# Fitting a nanobody to a sigma factor

The starting design is a nanobody (VHH) that lies against helices of its target, a sigma-70 family RNA polymerase sigma factor from Paenibacillus. Every structure and outcome here comes from a computer prediction, with nothing measured at the bench.

Target sequence: MQGIDLIPWLQKLREGDEEAFRYVYDATVQDVYRIVALLIPRGQDIEDIMNEVYIQLWTSIANYDPERPFRYWLHGIVVRQVQDWKRKMWRKFRLFERHTLLEVKEEAPGTDRYALMNETGEEMRKILQRLSYKLRIVIVLRYYHEYSIAEIAQLLNLPEGTVKSRHHLALKELRKYSLFLSEDKGGDCFVH

Starting nanobody: ELQLVESGGGLVQAGGSLTVSCAASGRTSNIKLMGWSRQAPGKERELVAGIAGLGFTKYADTVKGRFTISRDNAKNTLYLQMNSLKPEDTAMYYCAASTGSVSGFRFSYWGQGTQVTVSG

In silico complex, binder last:
Amino acid sequence: MQGIDLIPWLQKLREGDEEAFRYVYDATVQDVYRIVALLIPRGQDIEDIMNEVYIQLWTSIANYDPERPFRYWLHGIVVRQVQDWKRKMWRKFRLFERHTLLEVKEEAPGTDRYALMNETGEEMRKILQRLSYKLRIVIVLRYYHEYSIAEIAQLLNLPEGTVKSRHHLALKELRKYSLFLSEDKGGDCFVH
Amino acid sequence: ELQLVESGGGLVQAGGSLTVSCAASGRTSNIKLMGWSRQAPGKERELVAGIAGLGFTKYADTVKGRFTISRDNAKNTLYLQMNSLKPEDTAMYYCAASTGSVSGFRFSYWGQGTQVTVSG
């Protein structure tokens, strides 16, 4: 939520003020949803991750360093929750894959309260889903949230060289798809 | 000092329902997070459900859709409605709370527990 001074509300939130929590939630929910929706299949898992993010915001706000951008700190929570979800899905995949792999697909748009319409976002989402998770999250953070490679490395807890390598590989993969899309869609691309 | 007292445990048939309650007393104004954990014989204690500010809730995968956590702030009472109970839900159920600074779902205060036994 750009241009709004959250600092007074964040101070009240640290004190346990639920009105302040409502204000900060309303100011941030669309930004948080955008990250989660680009990384996670539609459905109940998105709502679960959103709930976990705001529970962690509520329970961890005392750890927020006010000298750092709040958006950056909040996105750190989001990344951790998405990574936790990924680990849980990997464990479930090991336990249950043999029986029902194919049919647990994305639900239709509108199956959660945050996913009301976005056909442009849907096409973008499909393109990003062609990347592995490790590459996709770098692209999402780099281009939709405008983080530097160094900031992404801190958010993901990775060496900067690893992030740089994944960034290059992701762009290489997207160029293959983007050239195909340029012929079909008039040249829209994730790269700048 | 914050004290937590559970009640409502008991014996119930598989498929049945039961509500457990937790009364909070003492310094209740500083509570930021409440929840229910359970421990079955031979198993580690596990989080069942938690509730935070604005009513955000979290559930263990094993109880989603069957259990509902709620809190009555006027009565300082936490509830866990348990439906479609299974024998594997048999455990000692503990009310828990956290105040002040946090590090995730860590609880600082614990009740004595109430036994829930599901037969069948």
């Amino acid at each position: 939520m750009q241009g709004i001074d959250l600092i007074p509300w964040l101070q009240k939130l640290r004190e346990g003020d639920e009105e302040a929590f409502r204000y900060v939630y309303d100011a941030t929910v669309q930004d948080v949803y955008r990250i989660v929706a680009l990384l996670i299949p539609r459905g109940q898992d998105i709502e679960d991750i959103m709930n976990e993010v705001y529970i962690q915001l509520w329970t961890s706000i005392a750890n927020y360093d006010p000298e750092r951008p709040f958006r950056y700190w909040l996105h750190g929570i989001v990344v951790r929750q998405v990574q936790d979800w990924k680990r849980k899905m990997w464990r479930k995949f090991r336990l249950f894959e043999r029986h029902t792999l194919l049919e647990v697909k994305e639900e239709a748009p509108g199956t959660d309260r945050y996913a009301l319409m976005n056909e442009t976002g849907e096409e973008m989402r499909k393109i990003l889903q062609r990347l592995s998770y490790k590459l996709r999250i770098v692209i999402v953070l780099r281009y939709y949230h405008e983080y530097s490679i160094a900031e992404i490395a801190q958010l993901l807890n990775l060496p900067e060289g690893t992030v740089k390598s994944r960034h290059h590989l992701a762009l290489k993969e997207l160029r293959k798809y983007s050239l195909f899309l340029s012929e079909d869609k008039g040249g829209d691309c994730f790269v700048h | 000092e914050l004290q937590l007292v559970e009640s409502g445990g008991g014996l119930v048939q598989a498929g049945g329902s039961l509500t457990v309650s937790c009364a909070a007393s003492g310094r209740t104004s500083n509570i930021k997070l409440m929840g229910w954990s359970r421990q079955a014989p031979g198993k580690e204690r596990e989080l069942v459900a938690g509730i935070a500010g604005l009513g955000f809730t979290k559930y263990a995968d094993t109880v989603k859709g069957r259990f509902t956590i709620s809190r009555d702030n006027a009565k300082n009472t936490l509830y866990l409605q348990m439906n479609s109970l299974k024998p594997e839900d048999t455990a000692m159920y503990y009310c828990a709370a956290s105040t002040g600074s946090v590090s995730g779902f860590r609880f600082s205060y614990w009740g004595q527990g109430t036994q829930v036994t599901v037969s069948g």

Numbering runs sequentially along each chain, without an antibody scheme. The binder's CDR2 loop covers a largely hydrophobic target patch around F21 and I55, CDR1 meets target W58 and T59, and CDR3 reaches I55. Binder K58 and framework K64 form salt bridges with target E52 and D48, respectively. Each step alters the reference, meaning the best design so far.

## 1. F105W

Problem: Binder F105, in CDR3, rests on target I55. What does a larger ring do?

Solution: The swap is predicted to diminish binding sharply, and no reliable pose emerges. Tryptophan may be too bulky here.

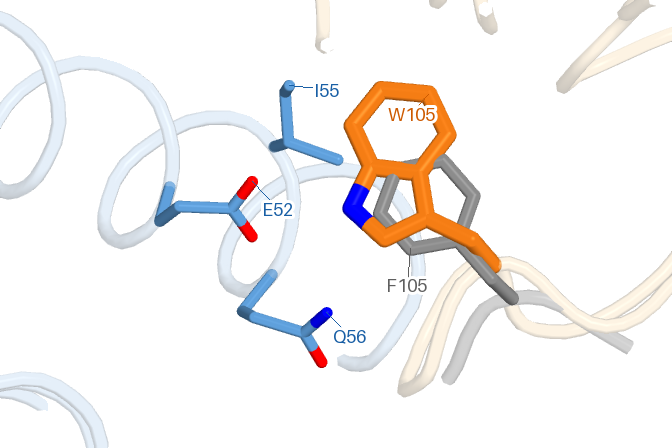
F105W overlaid on the reference pose near target E52, I55 and Q56, with the old side chain gray, the new orange and target residues blue. Throughout, dashed lines are the polar contacts of just the one model drawn; some don't hold up in repeat predictions, and the text doesn't count them.

## 2. A52S/T57S

Problem: In CDR2, A52 sits against target I55 and W58, while T57 grazes target N51 and I55. How do two serines fare?

Solution: Predicted binding is greatly diminished, and the binder's placement becomes uncertain. A hydroxyl at 52 may suit its hydrophobic neighbours poorly, though either swap could be responsible.

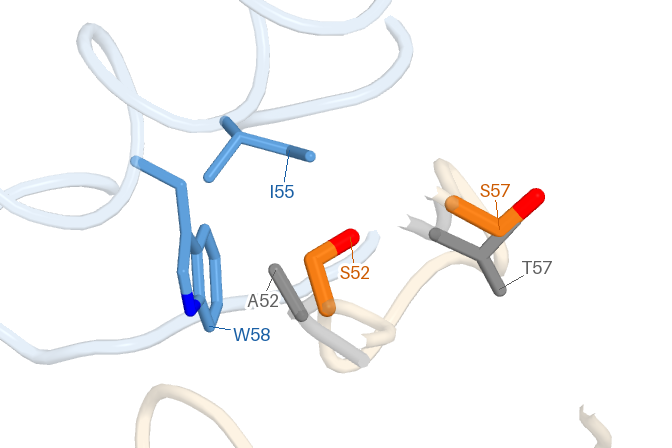
A52S/T57S beside target I55 and W58.

## 3. K32W/V102E

Problem: CDR1's K32 lies against target W58 and hydrogen-bonds to it through both backbone and side chain. CDR3's V102 brushes target T59 and S60. What happens with tryptophan and glutamate?

Solution: The pair is predicted to diminish binding heavily, leaving no dependable pose. Losing lysine's side-chain bond is one possible cause, but the two effects cannot be separated.

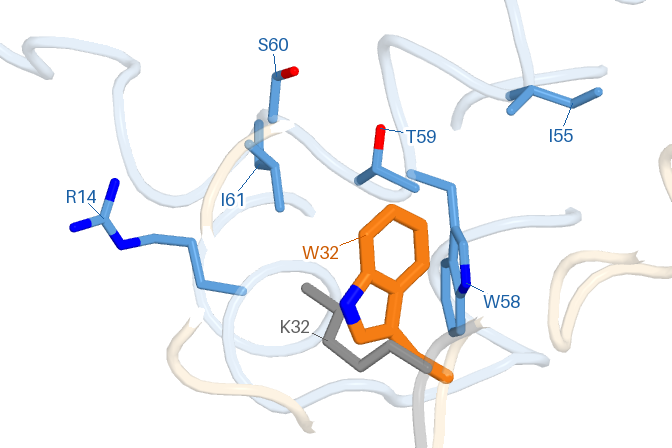
K32W overlaid on the reference pose near target R14, W58 and T59.

## 4. L54I

Problem: CDR2's L54 contacts target E18, F21 and R22, and its backbone hydrogen-bonds to E18. Does moving a side-chain branch matter?

Solution: This swap is predicted to diminish binding. Isoleucine keeps all three neighbours but loses the hydrogen bond, perhaps because branching nearer the backbone shifts the loop.

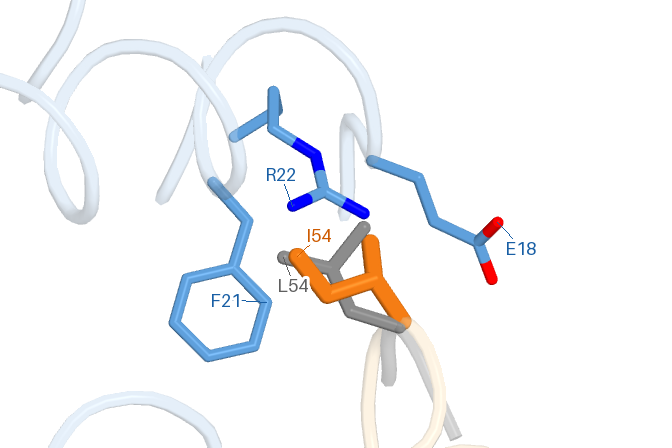
L54I against target E18, F21 and R22.

## 5. K32E

Problem: Binder K32 brings a positive charge to its contact with target W58. What if the charge is reversed?

Solution: Glutamate is predicted to diminish binding severely, and the complex cannot be placed with confidence. A likely reason is that a carboxylate cannot donate lysine's hydrogen bond to the target backbone.

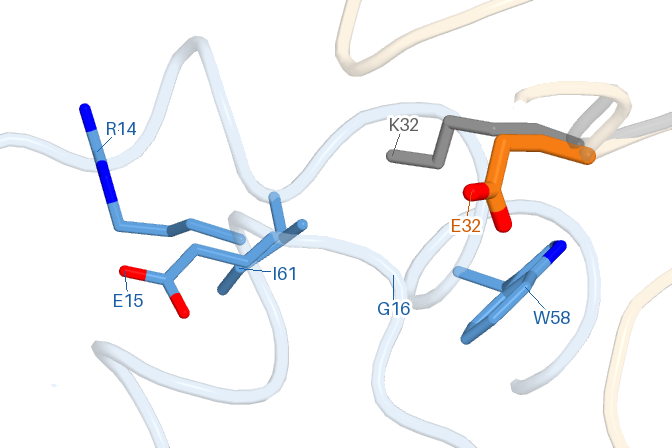
K32E overlaid on the reference pose near target R14, E15, G16 and W58.

## 6. G53L

Problem: CDR2's G53 only skims target E18, F21 and W58. What does adding a hydrophobic side chain do?

Solution: It is predicted to diminish binding by a wide margin, with no trustworthy pose. The loop may need glycine's small size or its backbone freedom.

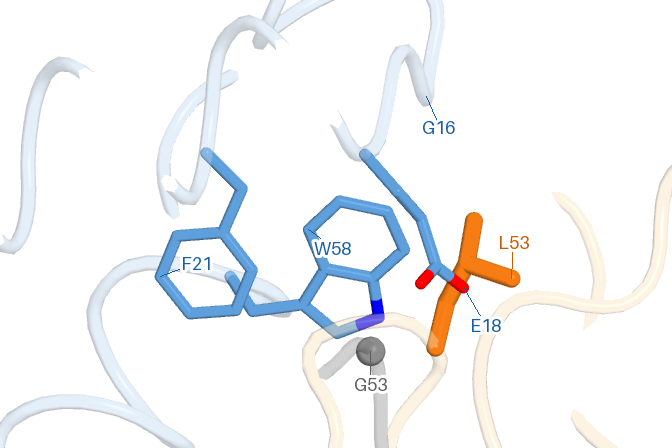
G53L overlaid on the reference pose near target E18, F21 and W58.

## 7. F56S

Problem: CDR2's F56 nestles among target F21, Y25, N51, Y54 and I55. How does a small polar residue compare?

Solution: Serine is predicted to diminish binding greatly, and the docking is unresolved. It probably leaves this largely aromatic hollow unfilled.

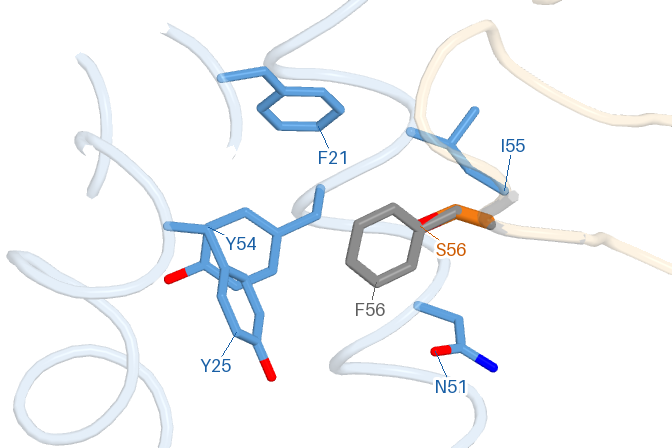
F56S overlaid on the reference pose among target F21, Y25, N51, Y54 and I55.

## 8. K58N

Problem: Binder K58, in CDR2, leans on target E52 and forms a salt bridge with it. What follows from a neutral amide?

Solution: Modelled binding is steeply diminished, with no settled pose. Shorter and uncharged, asparagine presumably cannot replace that pairing.

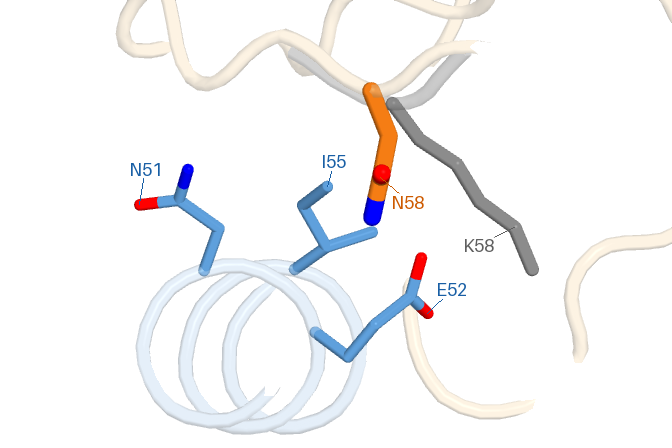
K58N overlaid on the reference pose near target N51, E52 and I55.

## 9. V102Q

Problem: Binder V102 makes only glancing contact with target T59 and S60. What does a longer, polar side chain do?

Solution: Glutamine is predicted to boost binding, and this design becomes the reference. The backbone at 102 now makes two hydrogen bonds with target T59, and framework R71 gains a salt bridge with target E18. Since the new hydrogen bonds use the backbone, the benefit may come from how the loop sits more than from glutamine's amide.

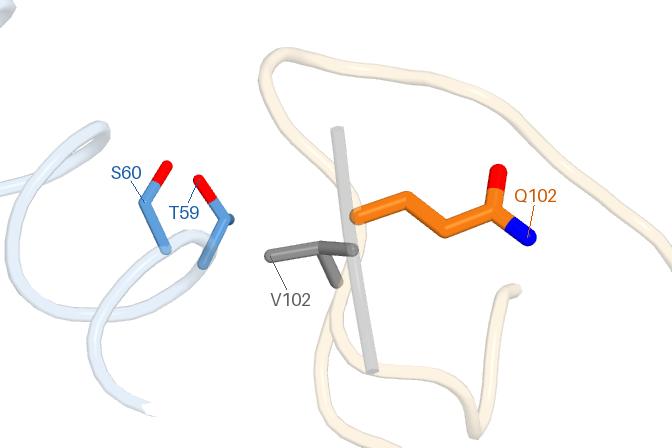
V102Q beside target T59 and S60.

## 10. L54F/F56Y

Problem: Binder L54 now rests on target F21 and R22, still bonded to E18, while binder F56 fills its hollow. What comes of enlarging both?

Solution: Together they are predicted to diminish binding strongly, and the pose is unreliable. The new ring or the added hydroxyl might crowd the patch.

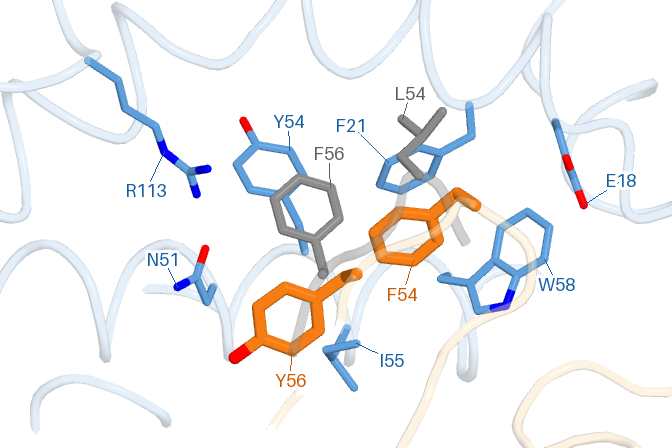
L54F/F56Y with target E18, F21, Y54, I55 and W58.

## 11. K32W/L54W

Problem: Binder K32 holds target W58, and binder L54 meets target E18, F21 and R22. How do two tryptophans fare?

Solution: They are predicted to diminish binding drastically, and no clear arrangement results. Excess bulk is a plausible cause, though neither swap is tested alone.

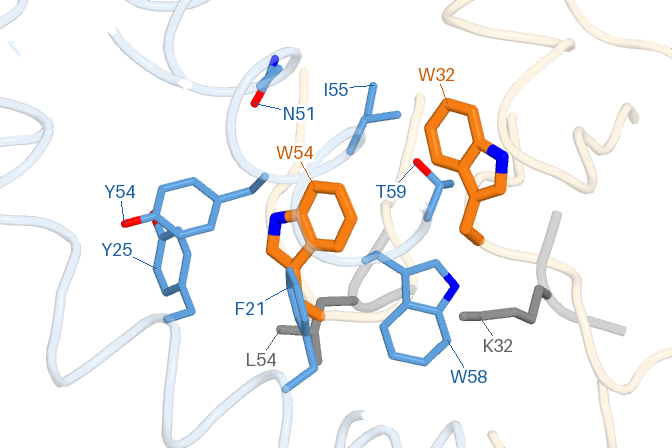
K32W/L54W with target F21, Y25, I55 and W58.

## 12. A52I/Q102P

Problem: Binder A52 now lightly contacts target I55 and W58, and binder Q102 bonds to target T59. What do isoleucine and proline bring?

Solution: The combination is predicted to diminish binding substantially. I52 presses on target F21, I55 and W58, and P102 on target G16, W58 and T59. Binder K32 and G104 gain hydrogen bonds to target G16 and T59, respectively. However, the bonds from 102 disappear, as do K32's bond to the W58 backbone, L54's bond to E18 and binder L33's packing on T59. The binder seems to shift, trading away more useful contacts than it gains.

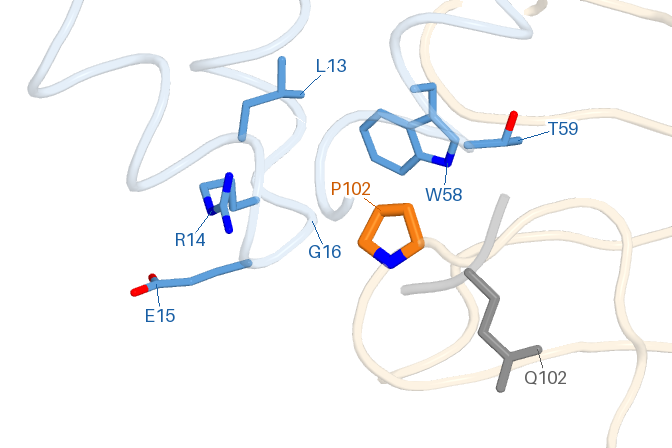
Q102P near target G16, W58 and T59, with the old binder overlaid on the new pose.

## 13. F56R

Problem: Binder F56 is ringed by target F21, Y25, N51, Y54 and I55. Arginine can stack on aromatic rings, so how does it compare?

Solution: Expected binding is sharply diminished, without a credible pose. Burying a charge here probably costs more than stacking repays.

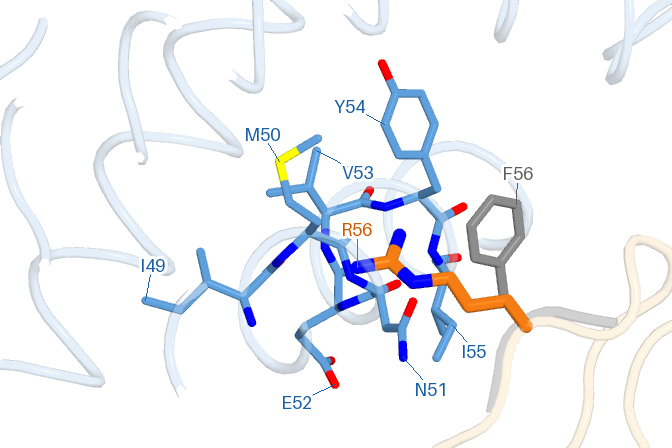
F56R overlaid on the reference pose near target N51, E52, Y54 and I55.

## 14. L33V/Q102L

Problem: CDR1's L33 lies against target T59, to which binder Q102 bonds through its backbone. What if the first shrinks and the second turns hydrophobic?

Solution: The pair is predicted to boost binding and is carried into the reference. V33 only grazes target W58 and T59, and L102 just brushes T59, but the backbone of binder G104 gains a hydrogen bond to T59. CDR3 may settle more comfortably, though the contacts do not fully explain the gain and neither swap can be credited alone.

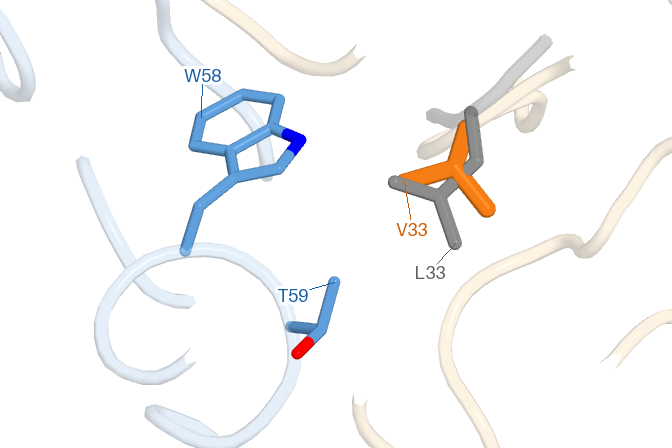
L33V beside target W58 and T59.

## 15. G53W/F56T

Problem: Binder G53 skims target E18, F21 and W58, while binder F56 occupies the aromatic hollow. What if the loop carries its ring at 53 instead?

Solution: This is predicted to diminish binding greatly, leaving the placement in doubt. Crowding at 53 and a gap at 56 would both fit the earlier single swaps.

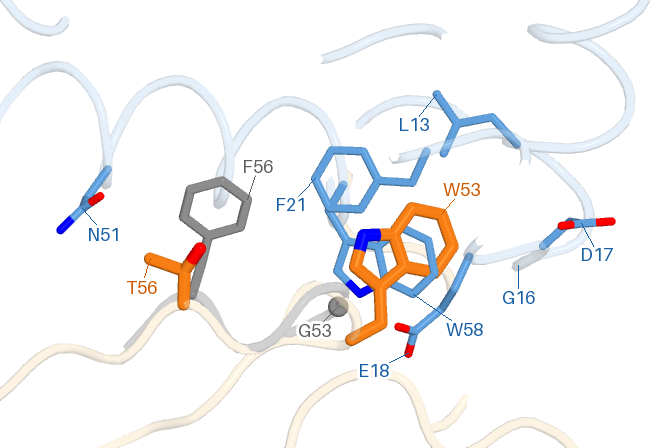
G53W/F56T overlaid on the reference pose near target E18, F21, N51 and W58.

## What this target wants

The best design comes from step 14 and differs from the start by L33V/V102L. It is predicted to bind better than the start, with moderate confidence in its interface.

Final nanobody: ELQLVESGGGLVQAGGSLTVSCAASGRTSNIKVMGWSRQAPGKERELVAGIAGLGFTKYADTVKGRFTISRDNAKNTLYLQMNSLKPEDTAMYYCAASTGSLSGFRFSYWGQGTQVTVSG

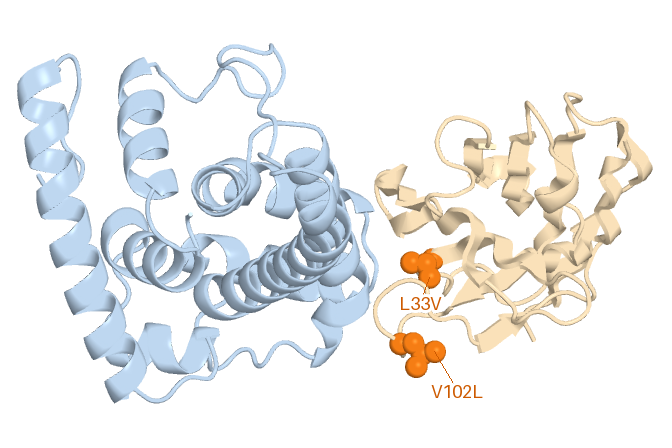
The final complex, with the target pale blue, the binder pale orange and the L33V/V102L side chains as orange spheres.

The predictions favor a closely fitted CDR2: phenylalanine at 56 in the target's aromatic hollow, leucine at 54 beside target E18, F21 and R22, glycine at 53 and, less certainly, alanine at 52. They also favor lysine at 32 against target W58, lysine at 58 opposite target E52, and phenylalanine over tryptophan at 105. Framework D61, K64 and R71 form modelled salt bridges with target K88, D48 and E18, respectively, though no swap tests them.

The predicted gains arise around target T59, where binder positions 33 and 102 accept some change and the CDR3 backbone finds hydrogen bonds. Elsewhere, the predictions argue against adding bulk to the core, putting a polar or charged side chain at 56, or giving up the lysines at 32 and 58.